Designing a minibinder for Brachyspira molybdopterin adenylyltransferase

This site asks one small protein to handle two kinds of chemistry. On molybdopterin adenylyltransferase from Brachyspira, exposed hydrophobic side chains need covering, while nearby arginine and lysine need water or polar partners. The starting design is an 85-residue minibinder that meets this surface with two helices.

The target sequence: MRILVITVSDRAYKGIYQDKSGEIIIKTLEEELKDKIINKIIIPDEYDIILNTLENNKDKFDIIITTGGTGLSQRDVTPEATMEFCKKEVRGVSDYLRQESMKETIFASLSRGYAGINDNVFVVNFPGSEKAAKYCTKLIVPLLEHIIAMIKGEGH

The starting binder: LTAEQKAKEAEIMEEYRGKFADLGEEDDAEDEEFIAQFHQIEIEHGGDPRLIAELIAEYIEFLAEAEEQWDALEAELYAKLEAVQ

Structure prediction before any mutation:
């Protein structure tokens, strides 16, 4: 299973703030998964950069997890870039993550995270906080092998 | 671009990484306080939807204020970096 973790954060990209959310996603994936290859990158909160990063990596990975850029700010554009990239929405996954996160904090209701498919790659948006990113990672891990198998078995 | 300029920029970046870390800790503490206030509404007021709506509105104001503080600190950083060049 080939996984790319993308941190979307102007401040982490500039090196002025530690990428805690990307680091905890990787740590949690390494603890929960056996057969994996995990790569990490940090990019700024720029629509075109997010979209191009997804396009340039779509054939290199089975799973792309983003963290950050899912809030209400004008600079929060990760869901829109992900929606433009994806050909199929997987609304059930984003709803599941939001619903379960709301059990921890009602303020998860403010998250605009998206999930979708472009051909053979599954993309999911996580919130940018360390706690939320860890929790969402634990929630998605049991689904990942099934998601990949369904994408590969849907040869229509 | 010079070794001296790079060393000055590294000192400034290290100083501001500390300031951003402190700001993040303050925001995390406020976030935990809002979560605690939500639990109080659940326990003492039966999850009254009017009180929850008011708390969410206050949380949104907190997010806006936090963003202003982060933007101001970032602007201060870049002004110092520009002065090195």
């Amino acid at each position: 299973m080939r996984i790319l973790v993308i941190t979307v954060s102007d401040r982490a990209y500039k090196g002025i703030y530690q990428d805690k959310s990307g680091e905890i996603i990787i740590k949690t994936l390494e603890e929960e998964l056996k057969d994996k290859i995990i790569n990490k990158i940090i990019i700024p909160d720029e629509y075109d950069i997010i979209l191009n990063t997804l396009e340039n990596n779509k054939d290199k990975f089975d799973i792309i997890i983003t963290t950050g850029g899912t809030g209400l700010s004008q600079r929060d554009v990760t869901p829109e870039a992900t929606m433009e990239f994806c050909k199929k929405e997987v609304r059930g996954v984003s709803d599941y993550l939001r619903q379960e996160s709301m059990k921890e904090t009602i303020f998860a209701s403010l998250s605009r995270g998206y999930a979708g498919i472009n051909d053979n790659v599954f993309v999911v948006n996580f919130p940018g906080s360390e706690k939320a990113a860890k929790y969402c990672t634990k929630l998605i891990v049991p689904l990942l092998e099934h998601i990949i198998a369904m994408i590969k078995g849907e040869g229509h | 671009l010079t070794a001296e300029q790079k060393a000055k920029e590294a000192e400034i970046m290290e100083e501001y990484r500390g300031k951003f870390a402190d700001l993040g800790e303050e925001d995390d503490a406020e976030d935990e306080e809002f979560i605690a206030q939500f639990h109080q509404i659940e326990i003492e007021h039966g999850g009254d939807p009017r009180l929850i709506a008011e708390l969410i509105a206050e949380y949104i104001e907190f997010l806006a204020e936090a963003e202003e503080q982060w933007d101001a600190l970032e602007a201060e950083l870049y002004a110092k970096l520009e002065a090195v060049q």

The binder's first helix runs from the target's Ile16 loop to a patch around Ile106 and Phe107. Its second helix also touches both regions and brings acidic side chains to the target's Arg11 and Lys14. Every structure and every change in binding described here comes from computation, not experiment. Each variant makes a single replacement in the incumbent, the best design so far, and is compared with it.

1. What does phenylalanine do in place of the binder's Ile60? The variant is less likely to bind, by the model. Ile60, on the second helix, only grazes the target's Leu110, whereas the ring rests against both Leu72 and Leu110. Elsewhere, though, binder Ile35 leaves Phe107 and binder Glu67 loses its salt bridge to Arg11, so the extra bulk may disturb the wider fit.

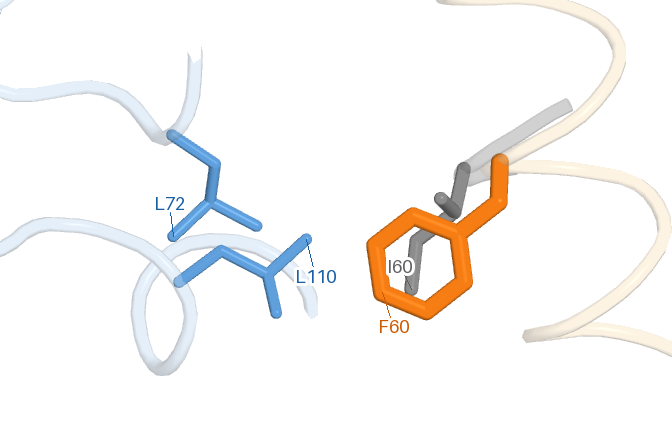
Phenylalanine (orange) in place of Ile60 (gray), with the target's Leu72 and Leu110 (blue). In every panel, a dashed line is a polar contact in that particular model; some don't hold up in repeat predictions, and the text doesn't count them.

2. Can glutamine stand in for Phe20 on the binder's first helix? The replacement is predicted to be strongly deleterious. Phe20 lies against the target's Ile16, and with glutamine the model cannot place the binder reliably. A polar amide is probably a poor cover for that hydrophobic side chain.

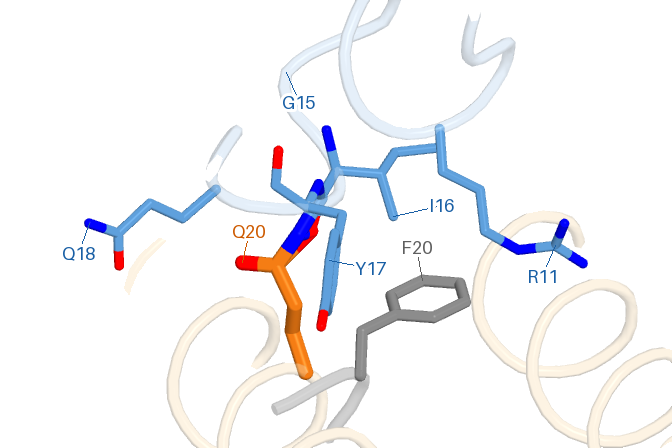
Glutamine in place of Phe20, near the target's Arg11, Gly15, Ile16, Tyr17 and Gln18.

3. How does tyrosine fare in place of the binder's Ile60? It is inferior by the score. Like phenylalanine, it reaches the target's Leu72 and Leu110, this time with no losses elsewhere. The contacts do not explain the result, but both rings fall short, which suggests that this position suits a smaller aliphatic side chain.

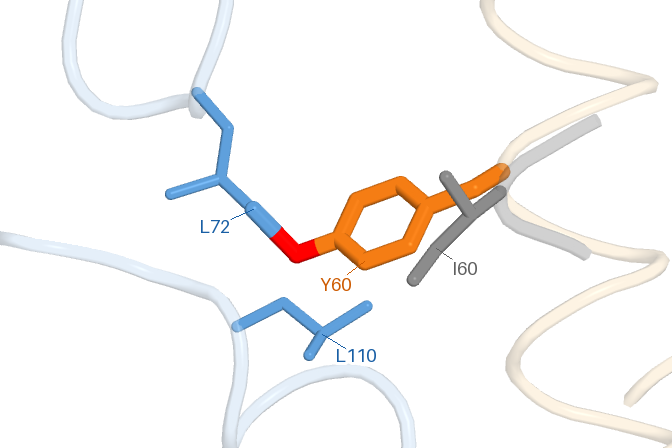
Tyrosine in place of Ile60, beside the target's Leu72 and Leu110.

4. What happens with valine in place of Glu67, on the binder's second helix? The change is predicted to be neutral. The salt bridge to the target's Arg11 goes and valine finds no lasting partner, while binder Phe20 gains contact with Arg11. The binder's Asp71 and Glu74 also pair with that arginine, which may make this bridge dispensable.

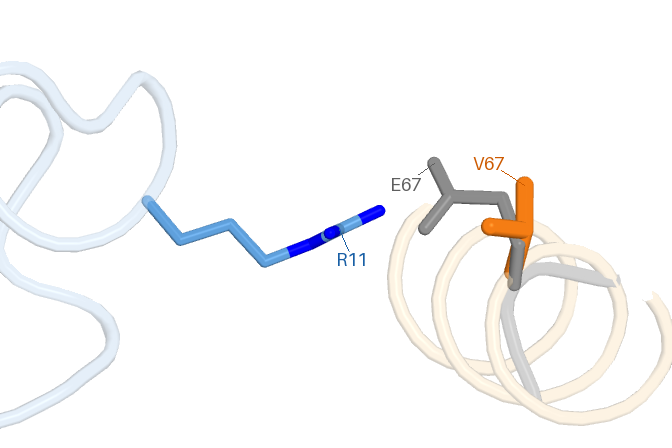
Valine in place of Glu67, with the target's Arg11.

5. What about lysine in place of Phe34, on the binder's first helix? By the model, the variant is about as likely to bind as the incumbent. Lysine lies against the target's Phe107 as the ring did, presumably using its hydrocarbon stem. Meanwhile binder Glu67 trades its bridge with Arg11 for a hydrogen bond to Ser73, and binder Asp71 gains a bridge to Arg75.

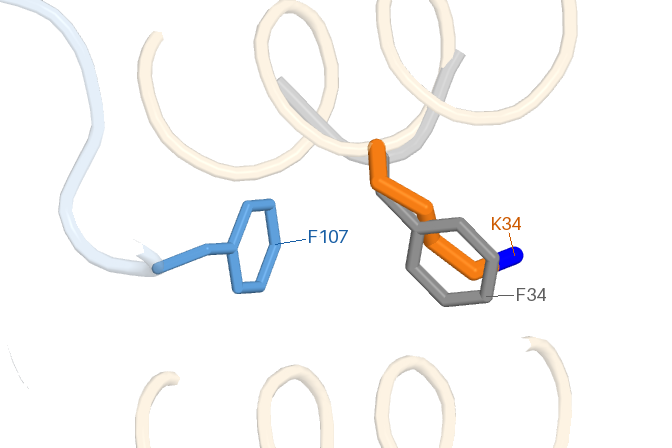
Lysine in place of Phe34, beside the target's Phe107.

6. Does leucine in place of Trp70, on the binder's second helix, make a difference? The two are about level by the score. Leucine touches the target's Arg11 and Tyr17 just as tryptophan does, and binder Phe20 gains contact with Tyr17. The large indole seems unnecessary here, and the starting design remains the incumbent.

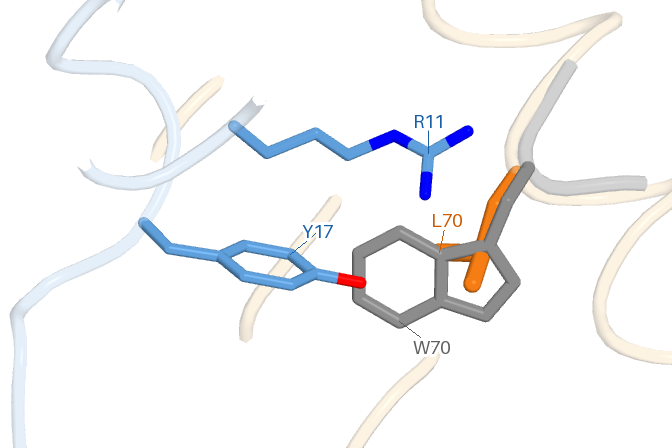
Leucine in place of Trp70, with the target's Arg11 and Tyr17.

7. And arginine in place of the binder's Trp70? This replacement is predicted to be beneficial, and it is carried forward. Arginine still lies along the target's Arg11 but now forms a hydrogen bond with Tyr17, while binder Phe20 extends its contact to both residues. A long stem with a polar tip plausibly suits this partly polar spot.

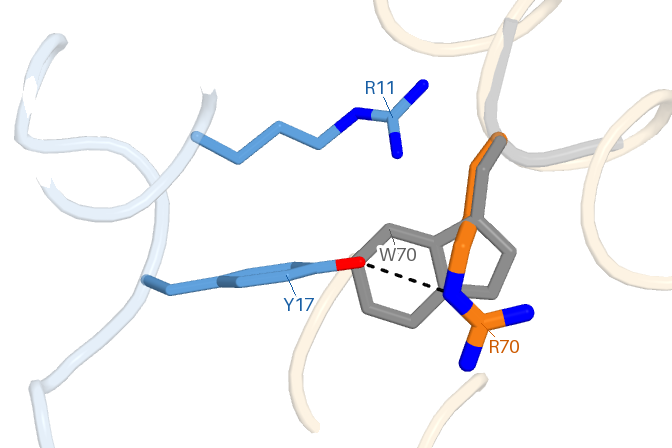
Arginine in place of Trp70, with the target's Arg11 and Tyr17.

8. What follows from isoleucine in place of the binder's Glu67? The model finds the variant far less likely to bind. Glutamate bridges to the target's Arg11, and with isoleucine no dependable arrangement of the complex emerges. Losing the bridge is an incomplete explanation, since valine was tolerated. The larger side chain or the neighboring Arg70, now present, could matter, but the cause is unresolved.

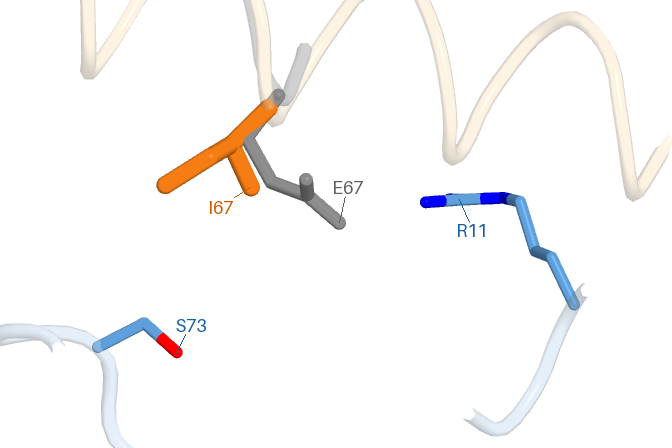
Isoleucine in place of Glu67, overlaid on the earlier design's pose, with the target's Arg11 and Ser73.

9. How does the binder respond to glutamate in place of its Arg17? The variant is greatly inferior by the score. From the first helix, Arg17 makes a hydrogen bond to the backbone of the target's Gly15 and leans on Ile16. With glutamate, the binder's position becomes uncertain. A shorter, negative side chain cannot donate to a backbone carbonyl, which probably accounts for the loss.

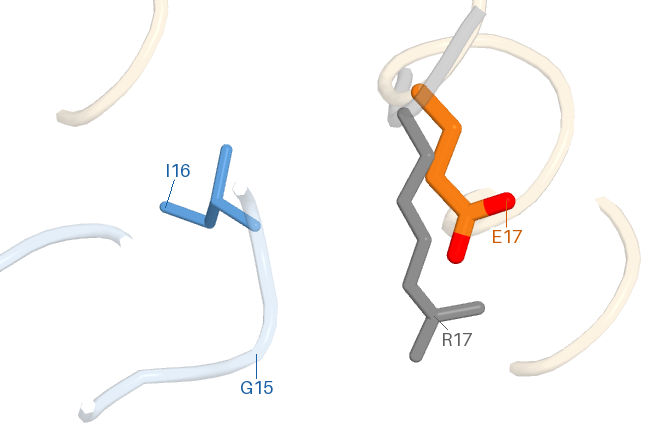
Glutamate in place of Arg17, overlaid on the earlier design's pose, with the target's Gly15 and Ile16.

10. Where does asparagine in place of the binder's Arg70 lead? It is predicted to be deleterious. Asparagine keeps both the contact with the target's Arg11 and the hydrogen bond to Tyr17, so the contacts leave the difference unexplained. Arginine's reach or its greater liking for a helix may contribute.

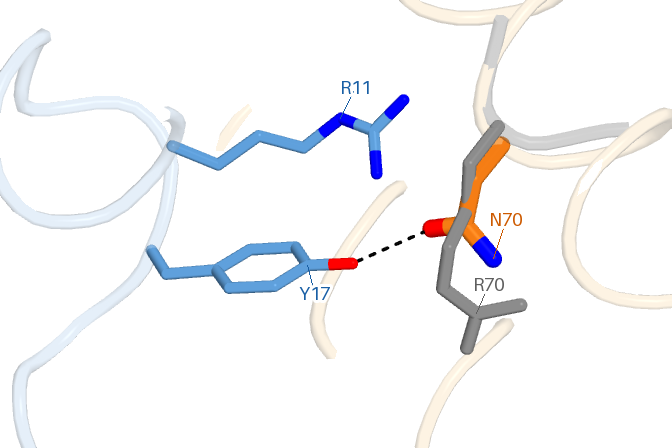
Asparagine in place of Arg70, with the target's Arg11 and Tyr17.

11. What comes of valine in place of Ile35, on the binder's first helix? Predicted binding is essentially unchanged, and isoleucine stays. The shorter side chain holds the target's Phe107 but no longer reaches Thr105. Binder Glu32 also loses its bridge to Lys131, and binder Ile60 a contact with Leu72. Those interactions appear to be secondary.

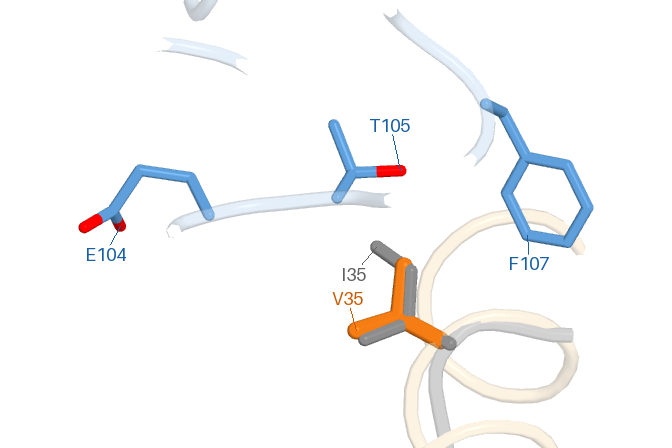
Valine in place of Ile35, near the target's Glu104, Thr105 and Phe107.

12. Can asparagine serve in place of the binder's Glu74? The variant is much less likely to bind, by the model. Glu74, on the second helix, bridges to the target's Arg11 and Lys14 and also touches Ile16. Asparagine yields no trustworthy placement, probably because it lacks both the charge and the length to tie those residues together.

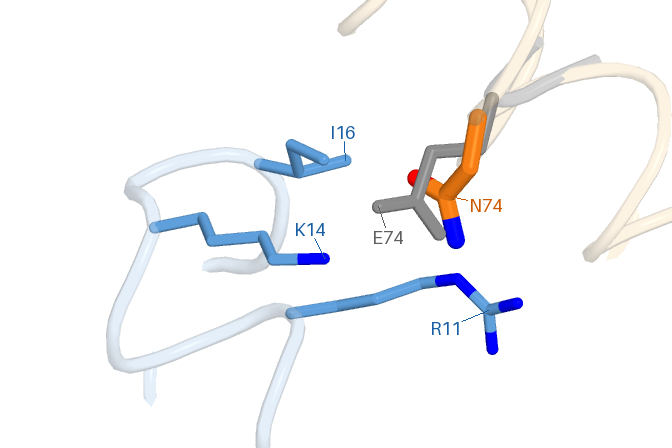
Asparagine in place of Glu74, overlaid on the earlier design's pose, with the target's Arg11, Lys14 and Ile16.

13. What is the effect of isoleucine in place of Tyr59, on the binder's second helix? It is predicted to be highly deleterious. Tyrosine spans the target's Phe107 and Leu110, whereas isoleucine meets Ile106 and Phe107. Binder Ile35 and Leu55 both lose Phe107, and the Glu32 bridge to Lys131 breaks. Binder Asp31 moves against Thr105 and Phe107, forming a hydrogen bond with the threonine. The broad ring seems to organize the hydrophobic cluster.

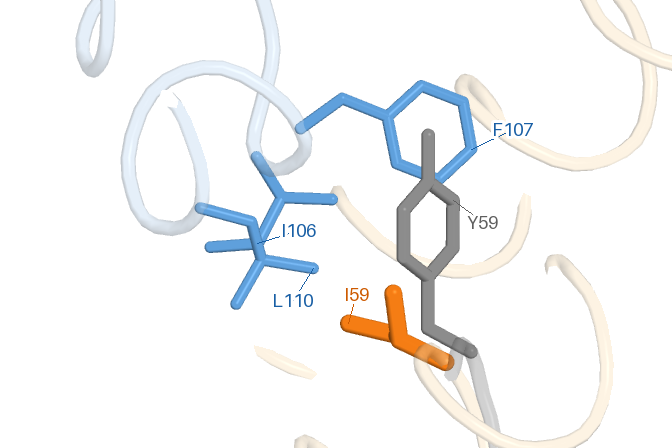
Isoleucine in place of Tyr59, with the target's Ile106, Phe107 and Leu110.

14. How does tryptophan do in place of Phe38, on the binder's first helix? The variant is superior by the score and becomes the incumbent. Phenylalanine touches only the target's Ile106, while tryptophan covers Glu104 and Thr105 as well. The wider coverage presumably outweighs the contact that binder Arg70 loses with Arg11.

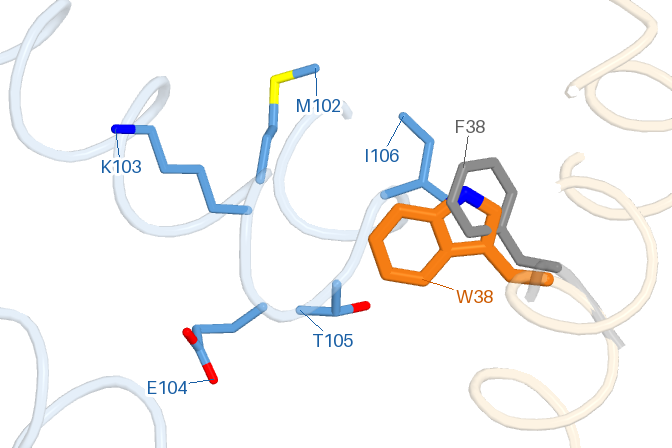
Tryptophan in place of Phe38, beside the target's Met102, Lys103, Glu104, Thr105 and Ile106.

15. Does isoleucine in place of Leu55, on the binder's second helix, matter? By the model, binding becomes far less likely. Leucine sits against the target's Phe107, but its isomer keeps no consistent target contact. Binder Ile35 loses Phe107, and Tyr59 and Ile60 lose Leu110. Binder Phe34 gains Ile106, while Arg70 presses against the like-charged target Arg11. Branching next to the backbone may unsettle the whole fit.

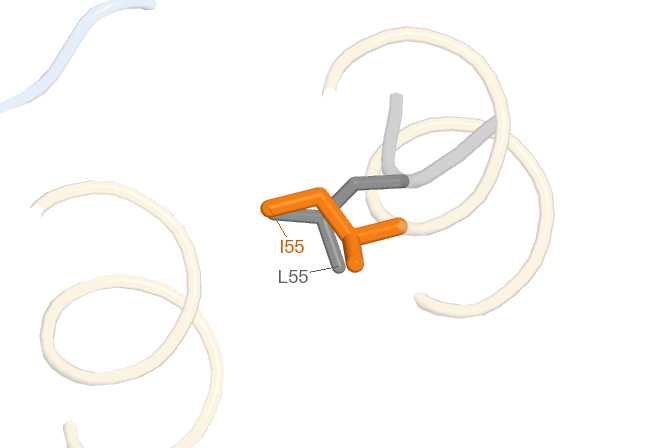
Isoleucine in place of Leu55, with the old binder overlaid on the new pose and no target residue near enough to draw.

The best design overall carries arginine in place of Trp70 and tryptophan in place of Phe38. It is far superior to the start by the score, and its interface is modelled with confidence.

Its sequence: LTAEQKAKEAEIMEEYRGKFADLGEEDDAEDEEFIAQWHQIEIEHGGDPRLIAELIAEYIEFLAEAEEQRDALEAELYAKLEAVQ

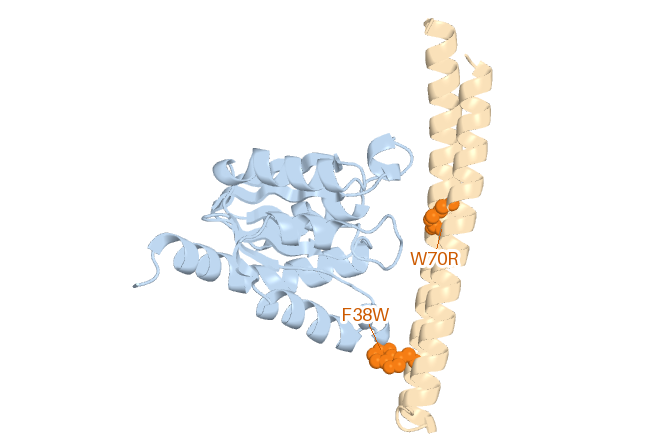
The final complex, with the target in pale blue, the binder in pale orange and the changed side chains as orange spheres.

The predictions favor a binder that holds both regions of this site. At the target's Ile16 loop, they favor the binder's Arg17 as a donor to the Gly15 backbone, Phe20 as hydrophobic cover, and Glu74 as an acid that reaches Arg11 and Lys14. Asp71 and Leu77 support these, though neither is varied here. Arginine is the preferred residue at binder position 70, hydrogen bonding to the target's Tyr17.

Around the target's Ile106, Phe107 and Leu110, the predictions favor leucine at binder position 55, an aromatic ring at 59, isoleucine at 60 and a broad tryptophan at 38. Position 34 tolerates lysine, and 35 and 67 tolerate valine. They disfavor aromatic rings at 60, isoleucine at 55, 59 or 67, an acid at 17, glutamine at 20, and asparagine at 70 or 74.